Fitting a nanobody to a STAS/SEC14 domain

A protein surface built from strand, helix and loop poses a mixed chemical problem. Exposed backbone needs hydrogen-bond partners, greasy side chains need cover, and charged groups give up their water only at a cost. Our site, on a STAS/SEC14 domain-containing protein from Bacteroidota, presents all three. Every structure here, and the effect of every swap, is inferred by computation rather than measured.

The target sequence is: MKNNLLYKIKKDSKGDYLYIKSDDIITLESKINLLESFKNNKALPRNLRIFDSAGSSKLSFTLSGVRELMKKATEVTEEFDSIKYAIILNTALYVAYVIFAETITANSKFSIKVFSTLKAAKIWLEK

The starting nanobody is: QVQLVESGGGLVQAGGSLRLSCAASGRTVRLLGMGWFRQAPGKEREIVGAIRLADDKTYYADSVRGRVTISRDYAQNTVYLQMNSLKPEDTAVYYCAATSWYYPNVPTRPEEYEYWGQGTQVTVSS

This is the structural model for those sequences.
Amino acid sequence: MKNNLLYKIKKDSKGDYLYIKSDDIITLESKINLLESFKNNKALPRNLRIFDSAGSSKLSFTLSGVRELMKKATEVTEEFDSIKYAIILNTALYVAYVIFAETITANSKFSIKVFSTLKAAKIWLEK
Amino acid sequence: QVQLVESGGGLVQAGGSLRLSCAASGRTVRLLGMGWFRQAPGKEREIVGAIRLADDKTYYADSVRGRVTISRDYAQNTVYLQMNSLKPEDTAVYYCAATSWYYPNVPTRPEEYEYWGQGTQVTVSS
């Protein structure tokens, strides 16, 4: 329906990072499209750092969807040296989904972590 | 803050060609999309064509099909609109627009663009 924006590129002391403005309802398709889009932008750093401000957003998919999404994430990360994905989420169920995602990607070049504050997420992205 | 400056407009006879340029300047903001819109008197602003800068994917409106080409100069942060086989109905003020957001499709709606130039007049006479 709508051509919703996906990300913009911002800078900090360590270089470029992606800022993502997540929709109120996050679909599996929207996140797969986001991950695929990273391959389309030749200007992205090989050590990609991502800040996703999801907050109170709802996920419209289940843990099987999370597993599918993490498979796509690790596949896309083959185009990079590493990807660090910091997501701000406040809903306890969806925090658990991200912790599950972190577990199933623990030995890959794709890293994902959930945070409740912007400050904590930024500290992790700057390590 | 991004500033967009169009150039290359003017008066041309029907069947002729013009090349419009749009130079982006200002603070370093990574632009991820640029486009050309036009507005004839008494009409709404309409898309002519656009390019997604991340991968150079383009869009062209049906009204200009086969007559326009968008290209860019990576070093100068400049986008060009080559217009050929011009018709009197192409007479309009042409606007360059830009966005810092990546969209899943090449953005074609004015509200998808954050920055706008002041426009350049193109007049096609018979």

Numbering runs sequentially along each chain, without an antibody scheme. Swaps are always in the binder. Each candidate is built from and compared with the reference, the best design so far.

We begin with Leu32→Tyr and Glu114→Tyr. Leu32, in CDR1, rests against target Tyr7 and Ile9, while Glu114, in CDR3, forms a salt bridge with target Lys8. Applied to the reference, the pair is predicted to strongly disfavor binding. No reliable pose emerges, so we cannot tell which tyrosine is responsible.

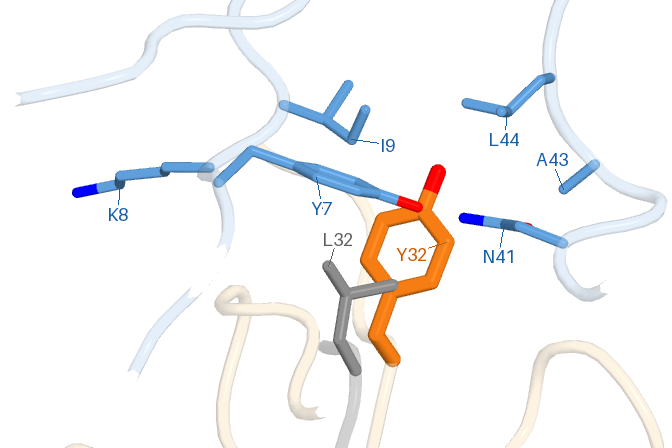
Leu32→Tyr near target Tyr7 and Ile9, with the old side chain gray, the new one orange and target residues blue. In every panel, a dashed line is a polar contact in that particular model; some don't hold up in repeat predictions, and the text doesn't count them.

Next comes Tyr103→Arg in CDR3, where the ring lies against target Asn3, Asn4 and Leu5. If this swap is made, binding is likely to be poorer. Arginine contacts target Leu6 instead, and binder Tyr102 loses its backbone hydrogen bond to that residue. Replacing a ring with a flexible cation seems to disturb how the loop meets the strand.

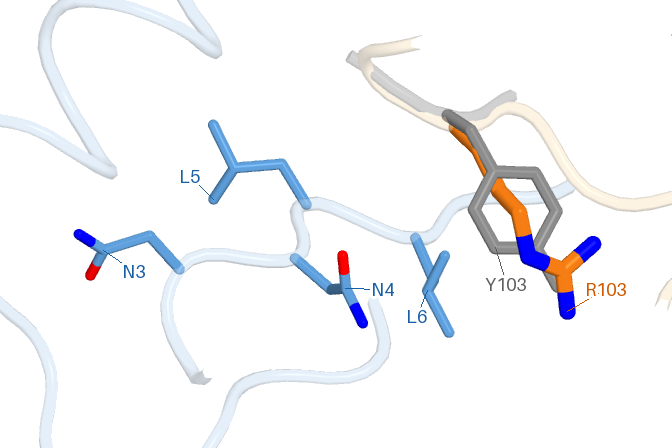
Tyr103→Arg beside target Asn3, Asn4, Leu5 and Leu6.

Glu114→Met, on its own, removes the acid paired with target Lys8. The predicted effect is favorable for binding, and this candidate becomes the reference. Methionine makes no lasting target contact, but binder Ser100 trades its hydrogen bond with Lys8 for a backbone one with target Ile9, and binder Arg30 reaches target Pro45. Exposed salt bridges are often worth little, and losing this one may let the loop pair more fully with the strand.

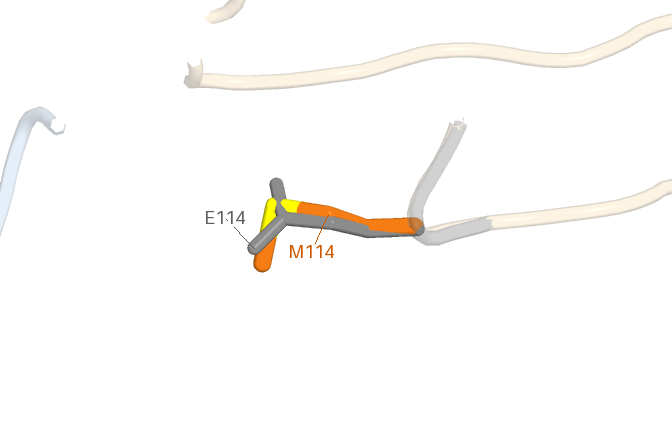
Glu114→Met, with no target residue near enough to draw.

Now consider Leu32→Ile, Tyr103→Leu and Asn105→Thr. Leu32 covers target Tyr7 and Ile9, Tyr103 lies along target residues 3 to 5, and Asn105 makes a backbone hydrogen bond to target Asn3. Together, these swaps are computed to weigh heavily against binding. The pose is too uncertain to apportion the loss.

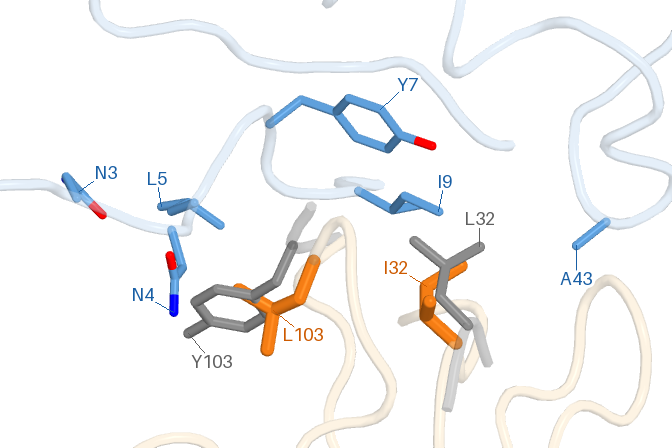
Tyr103→Leu and Leu32→Ile, with target Asn3, Leu5, Tyr7 and Ile9.

Another candidate combines Leu32→Ala, at the same Tyr7 and Ile9 patch, with Asp56→Phe in CDR2, where the acid now pairs with target Lys42. With both made, binding is likely to be much poorer. Neither new residue holds a target contact, and the backbone bonds from binder Ala54 to Lys42 and Ser100 to Ile9 disappear. Lost hydrophobic cover and lost charge pairing could both contribute.

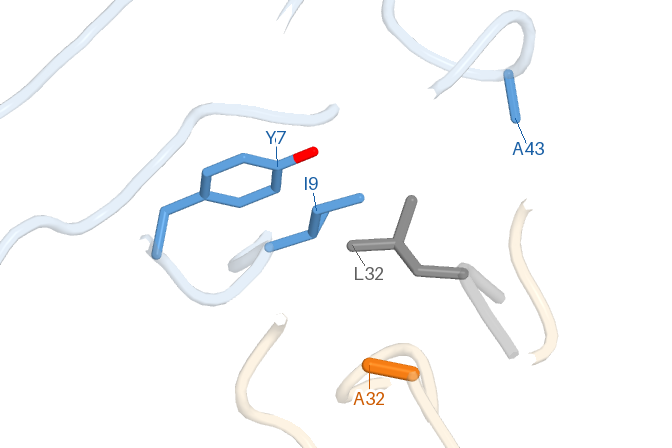
Leu32→Ala near target Tyr7, Ile9 and Ala43.

Take Arg30→Phe with Ala54→Asp. Arg30, in CDR1, touches target Ile9 and Pro45 and forms a salt bridge with target Asp16. Ala54, in CDR2, sits against target Asn41 and bonds to the Lys42 backbone. The predicted effect is very unfavorable, with no dependable pose. Removing one charge and placing another at a close contact are both plausible costs.

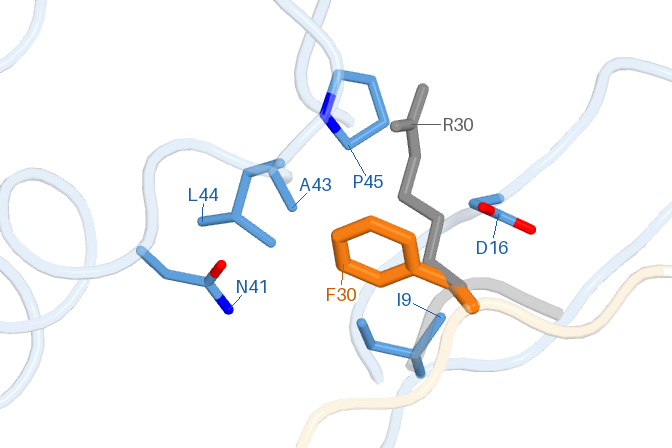
Arg30→Phe among target Ile9, Asp16, Ala43 and Pro45.

Leu32→Ile alone changes only the branching of the side chain covering target Tyr7 and Ile9. Applied to the reference, it is expected to disfavor binding. Isoleucine keeps Ile9 but loses Tyr7, and the Ala54 bond to target Lys42 goes too. In this setting, branching nearer the backbone appears to fit less well.

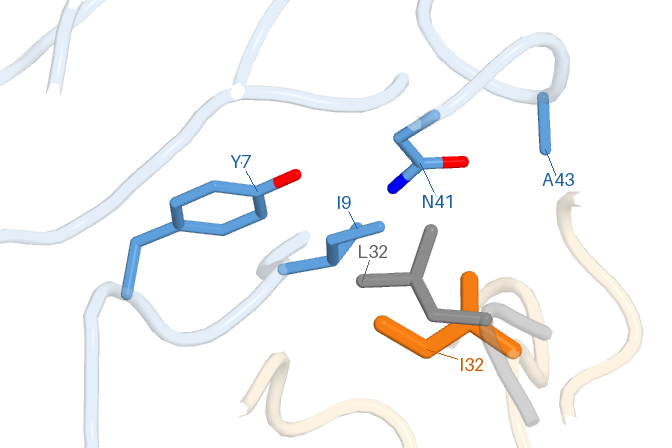
Leu32→Ile beside target Tyr7, Ile9 and Asn41.

We turn to Arg30→Lys, Pro104→Leu and Arg109→Glu. Arg30 contacts target Ile9, Asp16 and Pro45. In CDR3, Pro104 rests on target Asn3 and Leu6, and Arg109 only grazes Asn3. If all three are made, binding is likely to be better, so this becomes the reference. Lys30 hydrogen-bonds to the backbone of target Ala43, while Glu109 has no stable partner. Leu104 contacts target Leu6 and Asn33 and forms a backbone bond with Asn4. Leucine offers the backbone NH that proline lacks, which may help, although no candidate isolates it.

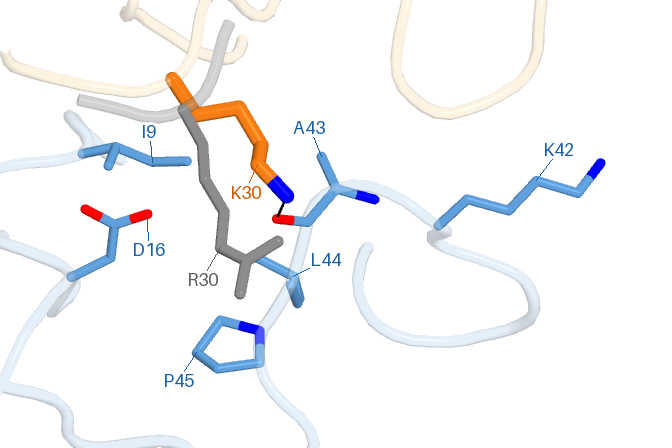
Arg30→Lys near target Ile9, Asp16 and Ala43.

Thr28→Leu alters a CDR1 residue that just brushes target Lys11. The computed effect is neutral, and the reference stands. Leucine skims Lys11 and target Asp16, probably burying too little surface to matter.

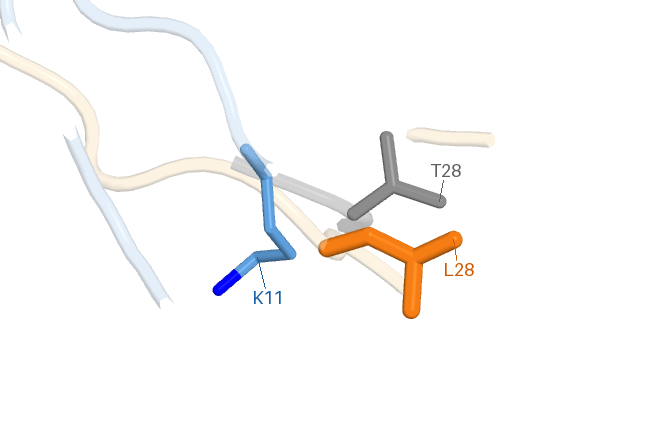
Thr28→Leu beside target Lys11.

Leu32→Ile returns, now with Trp101→Leu. Leu32 still covers target Tyr7 and Ile9, and Trp101, in CDR3, lies against target Leu5 and Lys8. This pair is predicted to favor binding and is carried forward as the reference. Leu101 keeps both contacts with a smaller side chain, while Ile32 again touches only Ile9. The contacts do not explain the gain. Since isoleucine hurt earlier, crediting Leu101 is tempting, but the surrounding sequence has changed too.

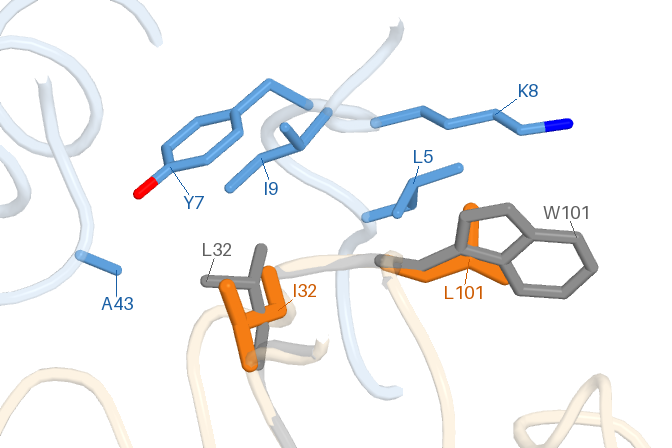
Trp101→Leu and Leu32→Ile, with target Leu5, Tyr7, Lys8 and Ile9.

Thr28→Ile revisits the glancing contact with target Lys11. If it is made, binding is likely to be comparable, and we keep threonine. Isoleucine also scarcely reaches Lys11, consistent with a position on the rim.

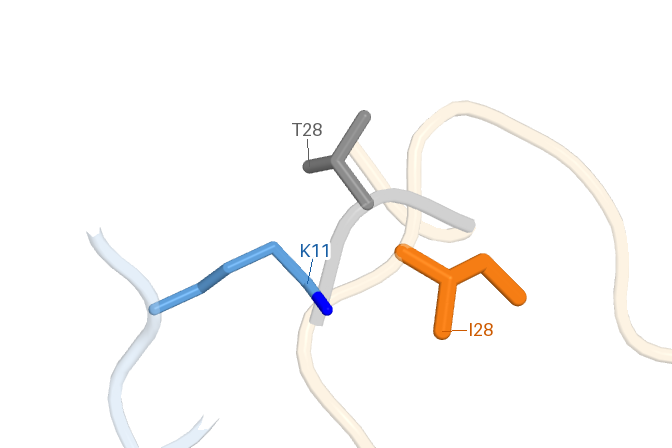
Thr28→Ile beside target Lys11.

Within CDR3, consider Ser100→Asp, Tyr102→Asp and Leu104→Val. Ser100 and Leu104 bond to the backbones of target Ile9 and Asn4, and Leu104 touches Asn33. Tyr102 pairs its backbone with target Leu6 and Tyr7 and packs against both, and against Ser37. The predicted effect is strongly unfavorable. The binder adopts another pose, with Val104 at target Lys11 and Asp102 bonded to target Ser13 but close to the acidic Asp12 and Glu126. The altered loop apparently no longer suits its original strand.

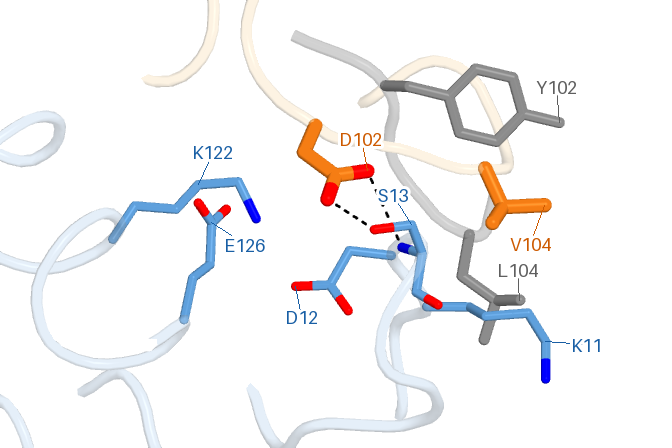
Tyr102→Asp and Leu104→Val, with target Lys11, Asp12, Ser13 and Glu126.

Tyr102→Arg and Leu104→Tyr replace the side chains that meet target Leu6, Tyr7 and Ser37, and target Asn33, respectively. Applied to the reference, they are expected to disfavor binding sharply. No trustworthy pose remains to separate the effect of new charge from that of new bulk.

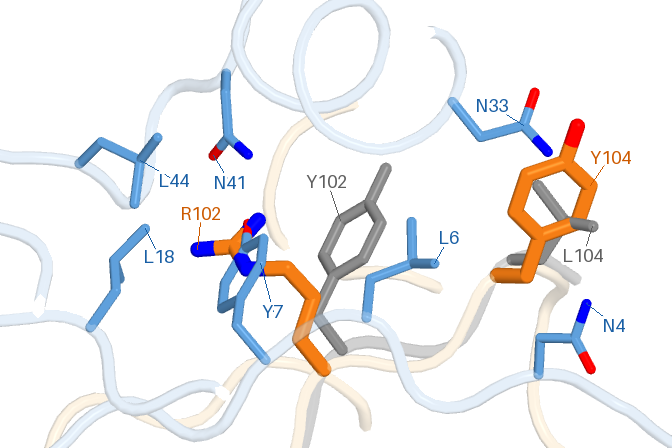
Tyr102→Arg and Leu104→Tyr near target Asn4, Leu6, Tyr7 and Asn33.

Next are Ser100→Leu, at the backbone bond to target Ile9, and Glu112→His, at a CDR3 hydrogen bond to target Asn3. With these swaps, binding is likely to be far poorer. Leu100 keeps its bond, but His112 hardly reaches Asn3, and binder Asn105 loses its bond there too. Binder Arg72 also approaches the like-charged target Lys42. A loosened hold on Asn3 may contribute, though the swaps are not separated.

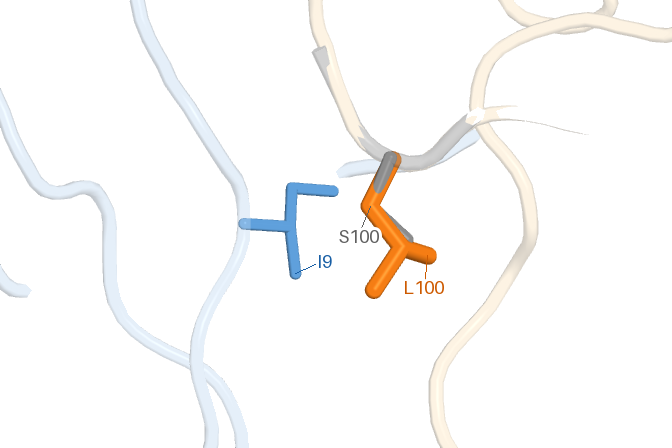
Ser100→Leu beside target Ile9.

Tyr102→Trp enlarges the ring lying against target Leu6, Tyr7 and Ser37. The computed effect is strongly unfavorable. Yet tryptophan keeps the backbone bonds and packing and adds target Asn41, while binder Lys30 gains a salt bridge with target Asp16. These contacts do not account for the loss, and more contacts need not mean a better fit.

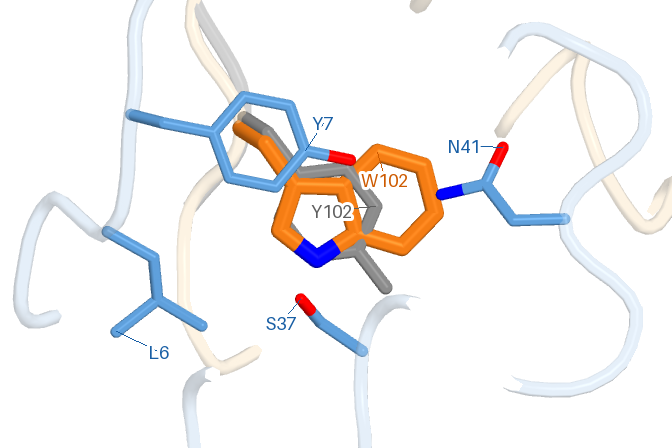
Tyr102→Trp among target Leu6, Tyr7, Ser37 and Asn41.

Now combine Thr28→Ile, on the rim by target Lys11, with Ser100→Val and Tyr102→Glu, whose backbones pair with target Ile9, Leu6 and Tyr7. Applied to the reference, the set is predicted to disfavor binding greatly. The pairing survives and Val100 touches target Lys8, but Glu102 misses target Ser37, and binder Arg72 again nears target Lys42. An acid beside nonpolar groups may be costly, though valine could share the blame.

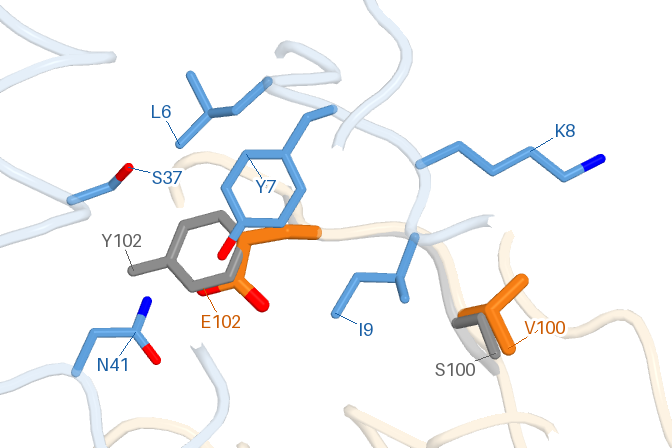
Tyr102→Glu and Ser100→Val, with target Leu6, Tyr7, Lys8, Ile9 and Ser37.

Tyr102→Ile puts a branched aliphatic group where the ring meets target Leu6, Tyr7 and Ser37. If it is made, binding is likely to be much poorer, and no convincing pose is found. Taken with the tryptophan result, this suggests that neither greasiness nor aromaticity alone replaces tyrosine's particular shape and polar tip.

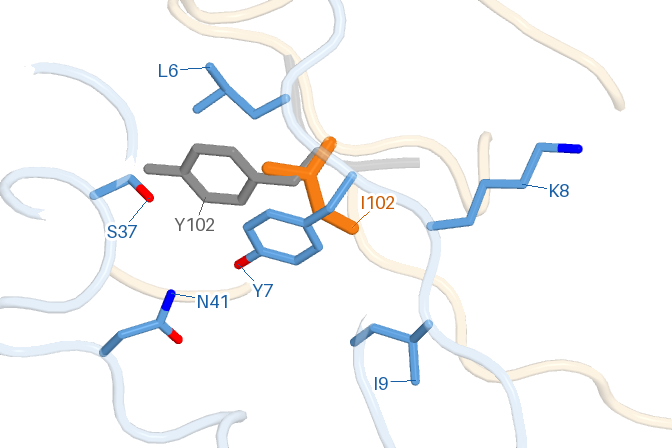
Tyr102→Ile near target Leu6, Tyr7, Ser37 and Asn41.

The best design overall carries Arg30→Lys, Leu32→Ile, Trp101→Leu, Pro104→Leu, Arg109→Glu and Glu114→Met. It is predicted to bind far better than the starting nanobody, through a confidently modelled interface.

Its sequence is: QVQLVESGGGLVQAGGSLRLSCAASGRTVKLIGMGWFRQAPGKEREIVGAIRLADDKTYYADSVRGRVTISRDYAQNTVYLQMNSLKPEDTAVYYCAATSLYYLNVPTEPEEYMYWGQGTQVTVSS

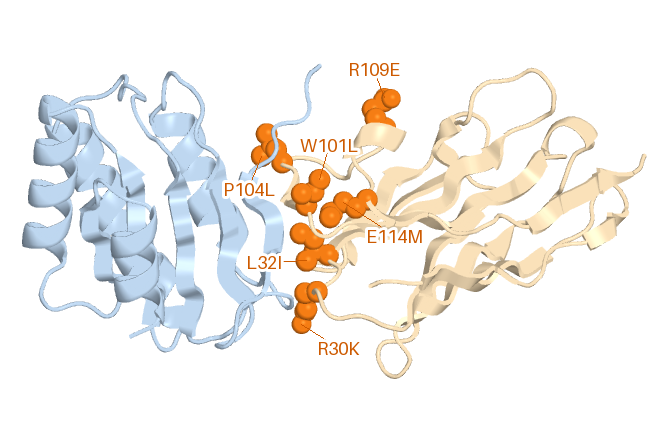
The whole final complex, with the target pale blue, the binder pale orange and side chains that differ from the start as orange spheres.

What does this target want? The predictions favor a CDR3 that runs along target residues 3 to 9, making backbone bonds through binder positions 100, 102, 104 and 105. Tyr102 is the clearest side-chain preference, since every candidate replacing it fares far worse, and tyrosine is preferred to arginine at 103. Leucines at 101 and 104 suit the surfaces at target Leu5 and Asn33. A small serine at 100 and a hydrogen-bonding glutamate at 112 are worth retaining, though the evidence comes from combined swaps.

Outside CDR3, the favored design covers target Ile9 with a medium aliphatic residue at 32, lays Lys30 against target Ile9 and Ala43, and meets target Lys42 with Ala54 and Asp56. Position 28 tolerates both aliphatic swaps without gain, and the salt bridge from 114 to target Lys8 is dispensable. The predictions argue against adding charge or bulk at 102, and against trading away backbone pairing for extra side-chain contacts.